# Nanobody mutants against the VAMP7A longin domain

The target is the longin domain of vesicle-associated membrane protein 7A from Dictyostelium discoideum.

Target sequence: ILYACVSYKGVCLVEHKIANGNFIDLARRLITKIPPTSKKIYTSENHNFHYISENDLAFLCLCHEKLGVQIPSEFLSDIRQQFIRSYGQSFSQNSPTATYDPFIRVL

Starting nanobody (VHH), numbered sequentially along the chain: QVQLQESGGGLVQAGGSLRLSCTTSGFTSNIDEISWFRQAPGEEREFVGAIYWSSGSPYYADSVKGRFTISRDNAKNTFYLQMNSLKTEDTAVYYCAAFAIYERENKFYFYWGQGTQVTVSS

Predicted structure:
Amino acid sequence: ILYACVSYKGVCLVEHKIANGNFIDLARRLITKIPPTSKKIYTSENHNFHYISENDLAFLCLCHEKLGVQIPSEFLSDIRQQFIRSYGQSFSQNSPTATYDPFIRVL
Amino acid sequence: QVQLQESGGGLVQAGGSLRLSCTTSGFTSNIDEISWFRQAPGEEREFVGAIYWSSGSPYYADSVKGRFTISRDNAKNTFYLQMNSLKTEDTAVYYCAAFAIYERENKFYFYWGQGTQVTVSS
Repeated sequence: ILYACVSYKGVCLVEHKIANGNFIDLARRLITKIPPTSKKIYTSENHNFHYISENDLAFLCLCHEKLGVQIPSEFLSDIRQQFIRSYGQSFSQNSPTATYDPFIRVL
Repeated sequence: QVQLQESGGGLVQAGGSLRLSCTTSGFTSNIDEISWFRQAPGEEREFVGAIYWSSGSPYYADSVKGRFTISRDNAKNTFYLQMNSLKTEDTAVYYCAAFAIYERENKFYFYWGQGTQVTVSS
């Protein structure tokens, strides 16, 4: 997993990258276009962008296409469960800077 | 073929203004937005702002809000970045880009221009 983020209503709450590259800028642009409830995989230039969303809470990860579908799907499901357990109904797009930074270790 | 070419870069004094142009061709109905990015030496490429293809509504990164304006011509062939109140930290290579989403194929593409250098001197 090269990049992951959690967003609410198109606003990134927390993100983590483990590699450099222009695909992170692309992921940040894609986040703003995620429907309130959706599940999709987009492909661009040998990279897959996986996301799931429900009630405007979205989880996205970027990986090389060689990683396939299974690992990214399980990762998104796992981080979603953990985020909801940690923050439940106490998150917003206007939270103070670094509010969600403790979640970086999960990403 | 989707193509973008930037022009209008150059040397400008801090506090001054400069307008960049992005000439486009080969666009399809799948273009979602036209955007501007910049990259200073040794730094990652940074989003500056974009204009939605359909509505013509622009939006900007916080670092340039109130100073930069994005617009387009009536034919949607040329897009502009008007840069006012320039600072030395605005020095970078500026790129225009087109973001295309192909929903039936679950694919998206970014088409990049070659870049134009903007240098802001103190």

Every structure and every effect on binding described here is predicted by computation, and none is measured.

## CDR1 at the target helix

The mutation p.Asp32Trp, in the binder's CDR1, is inferior by the score to the starting design. Asp32 rests against target Lys33 and forms a salt bridge with it, whereas the neutral tryptophan keeps only the packing. Binder Phe99 gains contact with target Leu30 and binder Ile101 with target Lys33, but these apparently do not make up for the lost charge pair. The starting design remains the current lead.

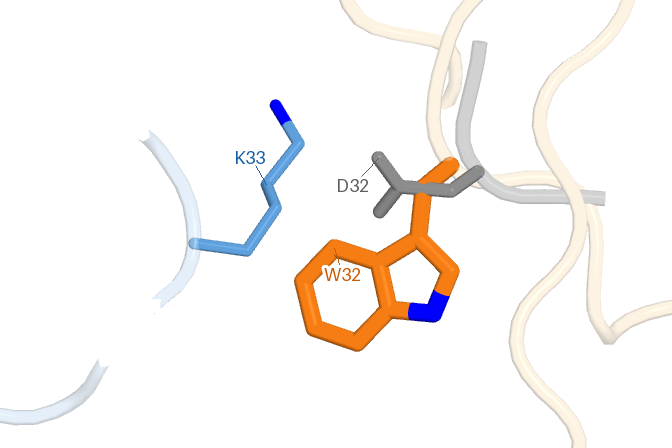
The p.Asp32Trp site with target Lys33, showing the old side chain in gray, the new one in orange and the target residue in blue. In every panel, a dashed line is a polar contact in that particular model; the discussion ignores those that don't recur across predictions.

## CDR3 between the target's helix and strands

With p.Phe108Ser in CDR3, the mutant is far inferior by the score. Phe108 lies among target Leu26 and Leu30 on the helix and Tyr42, Ser44 and Phe49 on the strands, and makes backbone hydrogen bonds to Thr43 and Ser44. With serine, the nanobody cannot be placed on the target with confidence. A small polar side chain probably leaves this largely hydrophobic patch unfilled.

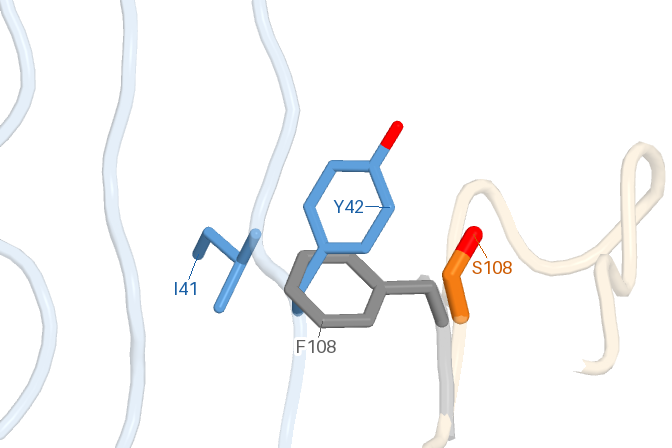
The p.Phe108Ser site, with the old binder laid onto the new pose and target Ile41 and Tyr42 drawn.

The CDR3 mutation p.Phe110Leu is superior by the score, and this mutant becomes the current lead. Phenylalanine contacts target Leu26 and Arg29, while leucine contacts Asp25 and Leu26. Binder Phe99 now reaches target Leu26 and Arg29, and framework Trp112 meets target Asn22. Removing the rigid ring may let these neighbours settle against the helix.

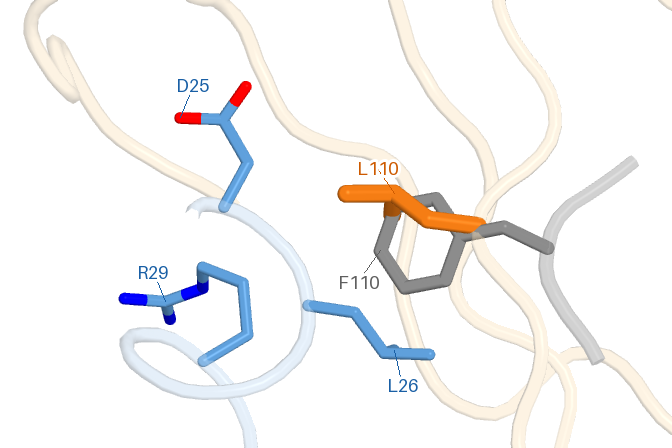
Close-up of p.Phe110Leu with target Asp25, Leu26 and Arg29.

## CDR3 along the strand and the helix face

Introducing p.Glu103Ile into CDR3 leaves the mutant level with the current lead by the score, and it is not kept. Glu103 forms a salt bridge with target Lys40 and a hydrogen bond to Tyr42, while isoleucine finds no lasting contact. The salt bridge from framework Arg45 to target Asp25 also disappears. The contacts do not explain why these losses cost so little.

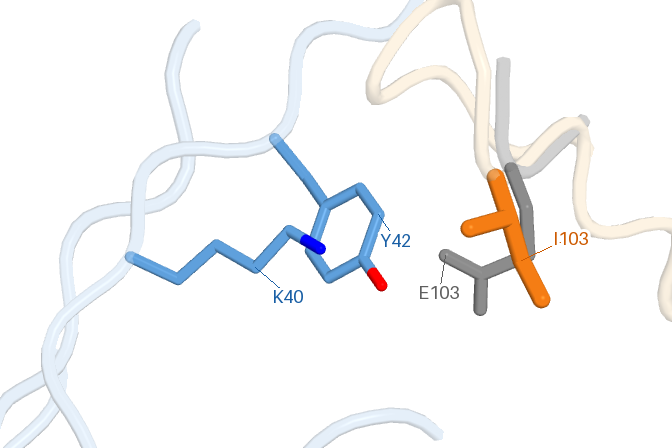
Close-up of p.Glu103Ile with target Lys40 and Tyr42.

The p.Leu110Met mutant is about equal by the score, so Leu110 stays. Methionine keeps target Leu26 and trades Asp25 for Arg29. Binder Glu103 gains packing with target Tyr42 and binder Tyr109 a hydrogen bond to target Glu45, while framework Phe37, Glu44 and Arg45 lose contacts with target Arg29, Arg28 and Asp25, respectively. Either nonaromatic hydrophobic side chain seems to suit this spot.

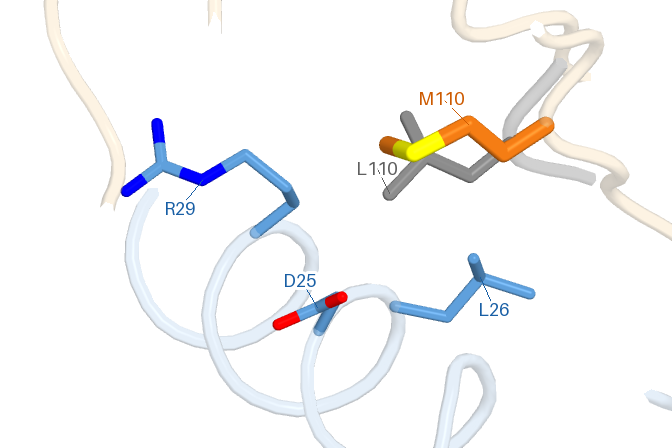
The p.Leu110Met site beside target Asp25, Leu26 and Arg29.

For p.Glu103Leu, the result is slightly inferior by the score. Leucine gives up the salt bridge to target Lys40 and the hydrogen bond to Tyr42, and only grazes that ring. Binder Leu110 picks up target Arg29, but binder Phe108 loses its packing with target Leu26 and its backbone bond to Thr43, and binder Trp112 leaves target Asn22. Since isoleucine drops the same polar bonds at position 103 without penalty, the small cost may come from these other shifts.

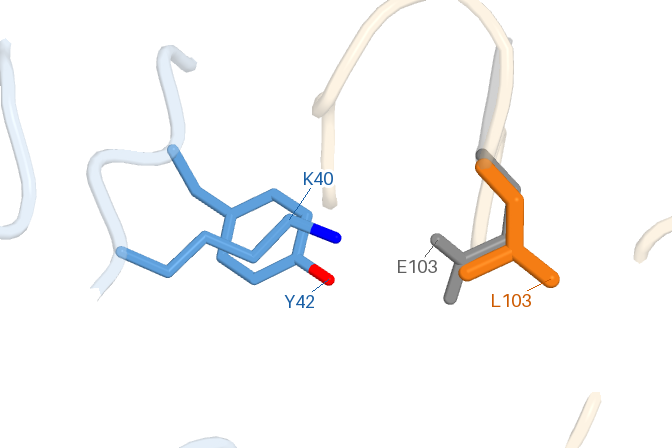
The p.Glu103Leu site beside target Lys40 and Tyr42.

The CDR3 mutation p.Tyr109Lys makes no real difference by the score and is not carried forward. Both side chains merely brush target Leu26, Ser44 and Glu45, and lysine forms no salt bridge with that glutamate. In the framework, Glu44 exchanges its salt bridge to target Arg28 for a hydrogen bond to Asn20, while Phe37 and Trp112 lose packing with target Arg29 and Asp25, respectively. Side chain 109 appears peripheral.

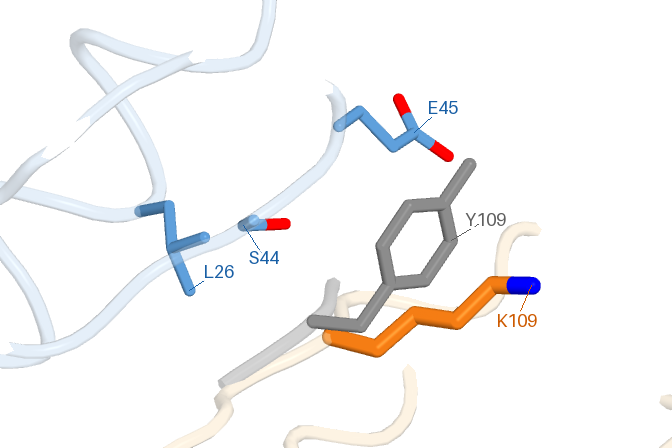
Close-up of p.Tyr109Lys with target Leu26, Ser44 and Glu45.

## The patch around target Leu26, Tyr42 and Phe49

With p.Phe108Val, the mutant is far superior by the score and becomes the current lead, carrying Val108 and Leu110. In the previous lead, Phe108 contacts target Leu26, Leu30 and Tyr42. Valine keeps Leu26 and Tyr42, releases Leu30 and reaches Phe49, with the backbone hydrogen bonds to Thr43 and Ser44 intact. Binder Glu103 also gains packing against target Tyr42. A compact, beta-branched residue favors an extended backbone, so valine may suit the pairing with the target strand while fitting the patch more easily than a ring.

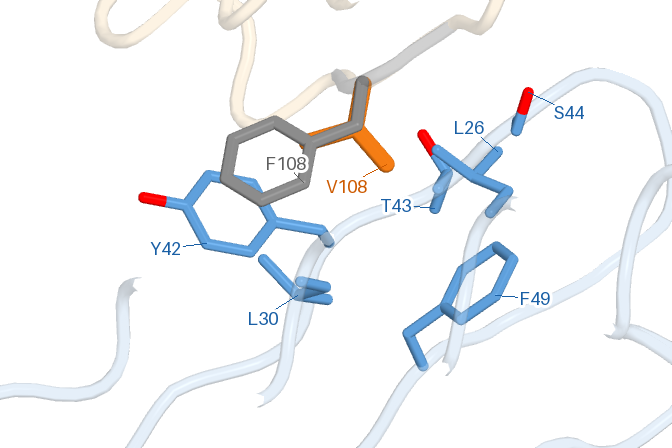
Close-up of p.Phe108Val with target Leu26, Leu30, Tyr42, Thr43, Ser44 and Phe49.

The p.Val108Asp mutant is far inferior by the score. Valine's contacts with target Leu26, Tyr42 and Phe49 give way to a complex too uncertain to interpret. Aspartate is close to valine in size, so the likely problem is the cost of burying a carboxylate among hydrophobic side chains.

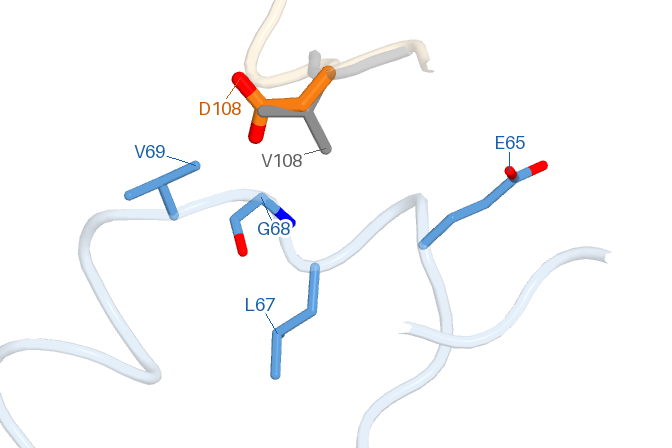
The p.Val108Asp site, with the old binder laid onto the new pose and target Glu65, Leu67, Gly68 and Val69 drawn.

The mutation p.Val108Met is inferior by the score, and Val108 stays. Methionine retains all of valine's contacts and adds target Leu30. Binder Phe99 meanwhile loses that same leucine, and binder Asn106 loses its hydrogen bond to target Lys40, although binder Glu33 gains packing with target Lys33. The longer, unbranched chain may displace a neighbour, and it lacks valine's preference for a strand conformation.

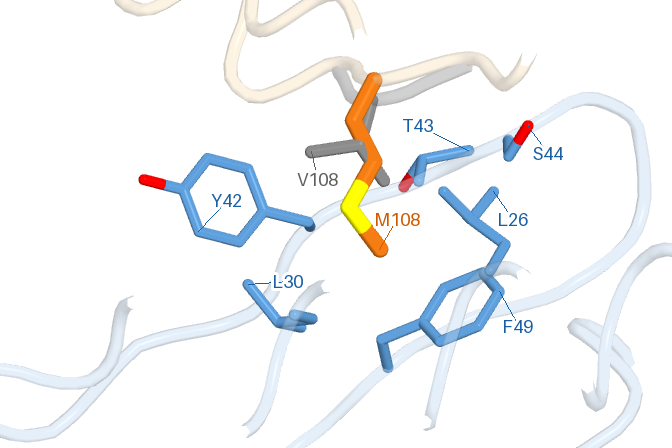
The p.Val108Met site among target Leu26, Leu30, Tyr42, Thr43, Ser44 and Phe49.

## The CDR1 acids opposite target Arg29 and Lys33

In CDR1, p.Asp32Glu is on a par with the current lead by the score and is not kept. Glutamate preserves the salt bridge to target Lys33 but no longer packs against it, and binder Ile101 moves into contact with that lysine. Framework Arg45 loses its salt bridge to target Asp25, and binder Glu103 its packing with target Tyr42. Set beside the tryptophan mutant, this suggests that charge matters more here than exact length.

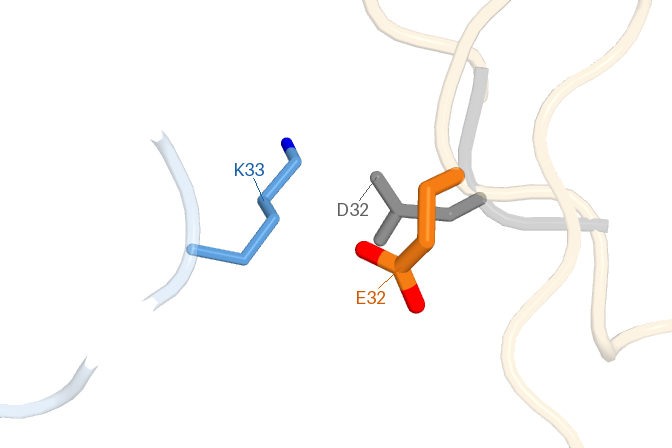
Close-up of p.Asp32Glu with target Lys33.

The neighbouring mutation p.Glu33Asp is inferior by the score. Both acids form salt bridges with target Arg29 and Lys33, so the direct contacts do not explain the drop. Binder Tyr59 in CDR2 gains packing with target Arg29, while binder Arg45 and Asn106 lose their polar bonds to target Asp25 and Lys40, respectively. Possibly the shorter acid reaches its partners only by shifting the nanobody.

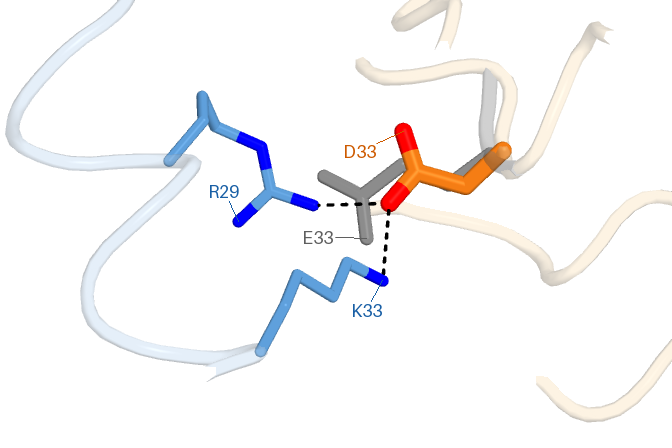
Close-up of p.Glu33Asp with target Arg29 and Lys33.

## CDR3 beside target Tyr42, Thr43 and Ser44

The p.Lys107Asn mutant is essentially unchanged by the score, and Lys107 stays. Lysine makes only glancing contact with target Tyr42 and Thr43, and asparagine does the same while also skimming Ser44. Binder Glu44 gains packing with target Asn20 and binder Leu110 with target Arg29, to no evident benefit. The side chain at 107 probably contributes little to the interface.

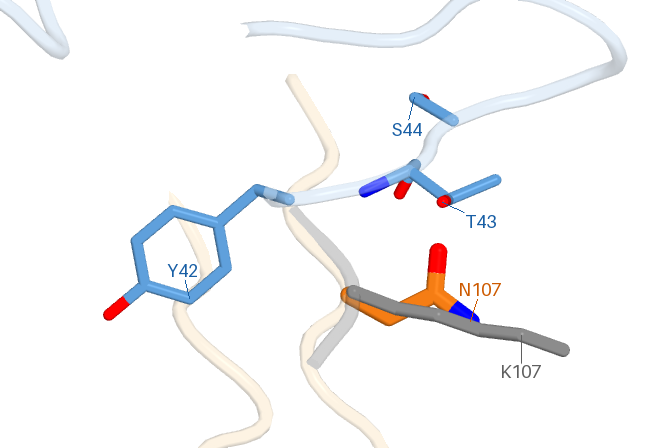
The p.Lys107Asn site beside target Tyr42, Thr43 and Ser44.

With p.Val108Ile, the mutant is slightly superior by the score and takes over as the current lead. Isoleucine contacts the same target Leu26, Tyr42 and Phe49 and makes the same backbone bonds to Thr43 and Ser44. No new contact accounts for the gain, but one extra carbon may fill the patch a little better while preserving the beta branch.

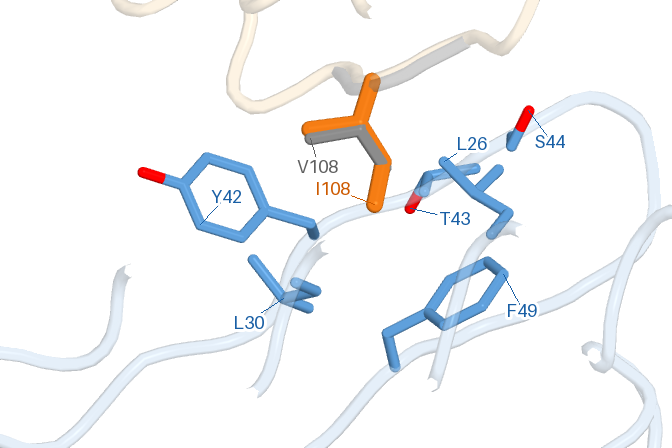
Close-up of p.Val108Ile with target Leu26, Leu30, Tyr42, Thr43, Ser44 and Phe49.

By the score, p.Glu103Phe is comparable to the current lead, and it is not adopted. Glutamate's salt bridge to target Lys40 and its hydrogen bond and packing with Tyr42 give way to a faint touch on Tyr42. Framework Glu44 also loses its salt bridge to target Arg28. The contacts again leave the tolerance unexplained, though bonds that compete with water may be worth little.

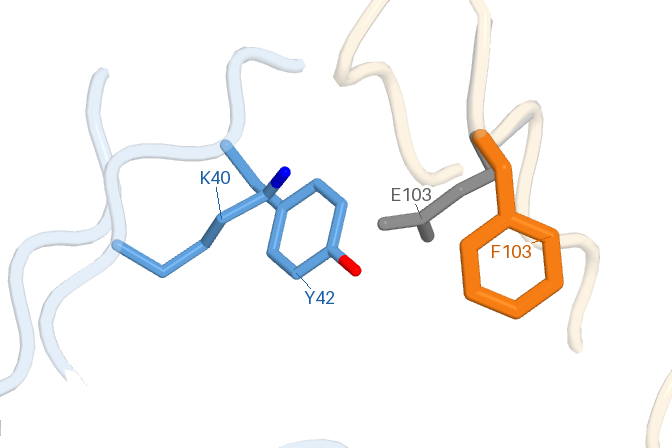
Close-up of p.Glu103Phe with target Lys40 and Tyr42.

The mutation p.Ile108Ser is inferior by the score. Serine holds on to target Tyr42 and both backbone bonds but loses Leu26 and Phe49. Binder Tyr109 and Leu110 gain packing with target Ser44 and Arg29, while binder Glu44, Glu103 and Asn106 each lose an interaction, with target Arg28, Tyr42 and Lys40, respectively. Unlike the earlier serine mutant, this one has an interpretable pose, and it suggests that backbone pairing cannot replace hydrophobic packing.

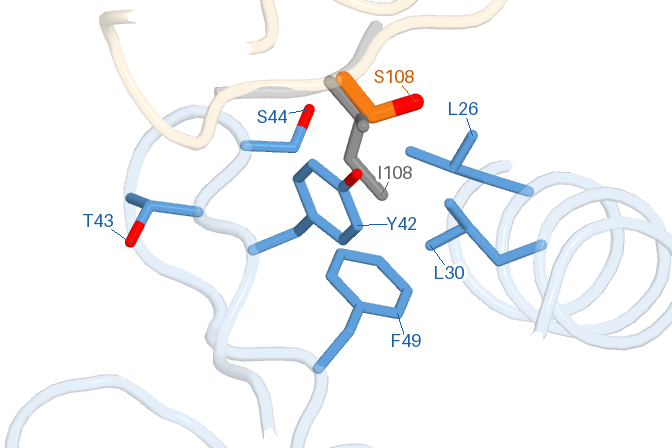
The p.Ile108Ser site among target Leu26, Leu30, Tyr42, Thr43, Ser44 and Phe49.

## CDR1 beside target Lys33

Repeated with Ile108 in place, p.Asp32Glu is again level by the score, and Asp32 stays. This time glutamate hardly reaches target Lys33, losing both the packing and the salt bridge. Binder Tyr109 gains a hydrogen bond to target Glu45 and binder Leu110 meets target Arg29, while framework Glu44 loses its salt bridge to target Arg28. The direct bridge at position 32 thus seems dispensable, and tryptophan's penalty may reflect its bulk or the loss of negative charge near a basic surface.

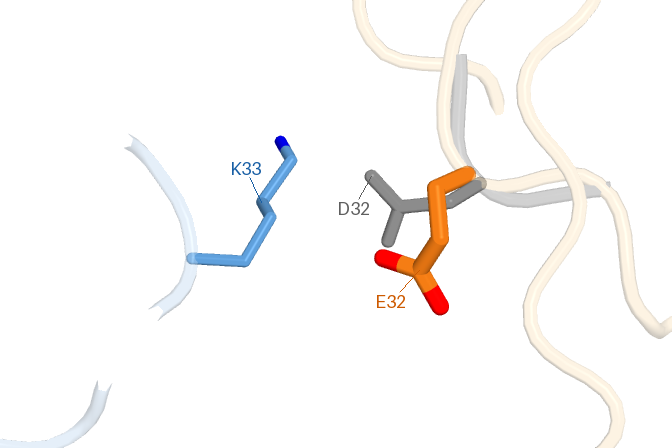
The p.Asp32Glu site beside target Lys33.

## The whole interface

The best design carries p.Phe108Ile, reached by way of valine, and p.Phe110Leu. It is far superior to the starting design by the score, and its interface is predicted with confidence.

Final nanobody: QVQLQESGGGLVQAGGSLRLSCTTSGFTSNIDEISWFRQAPGEEREFVGAIYWSSGSPYYADSVKGRFTISRDNAKNTFYLQMNSLKTEDTAVYYCAAFAIYERENKIYLYWGQGTQVTVSS

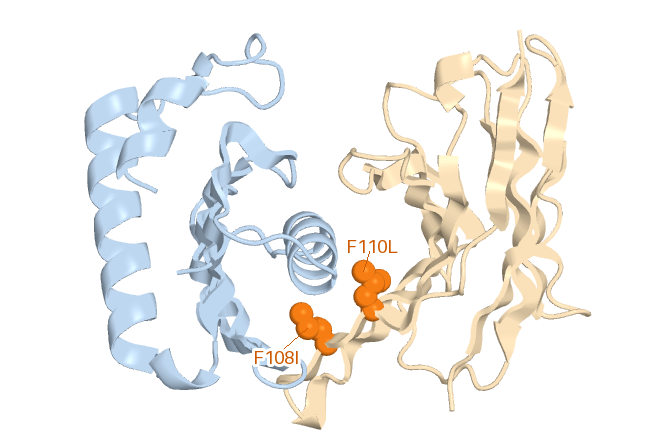
The final complex, with the target in pale blue, the binder in pale orange and the side chains from p.Phe108Ile and p.Phe110Leu as orange spheres.

Above all, the predictions favor a beta-branched hydrophobic residue at binder position 108, set against target Leu26, Tyr42 and Phe49 with backbone bonds to Thr43 and Ser44. Isoleucine is slightly ahead of valine, while phenylalanine, methionine, serine and aspartate are all disfavored. At binder position 110, beside target Leu26, they prefer leucine to phenylalanine and accept methionine about as well as leucine.

Opposite target Arg29 and Lys33, the predictions favor acids in CDR1: either acid over tryptophan at 32, and glutamate over aspartate at 33. Binder positions 103, 107 and 109 tolerate the substitutions tried, apart from a slight cost for leucine at 103, but offer no gain. Binder Phe99 and framework Phe37, Arg45, Phe47 and Trp112 complete the modelled contact with the target's helical face, though no mutant tests them.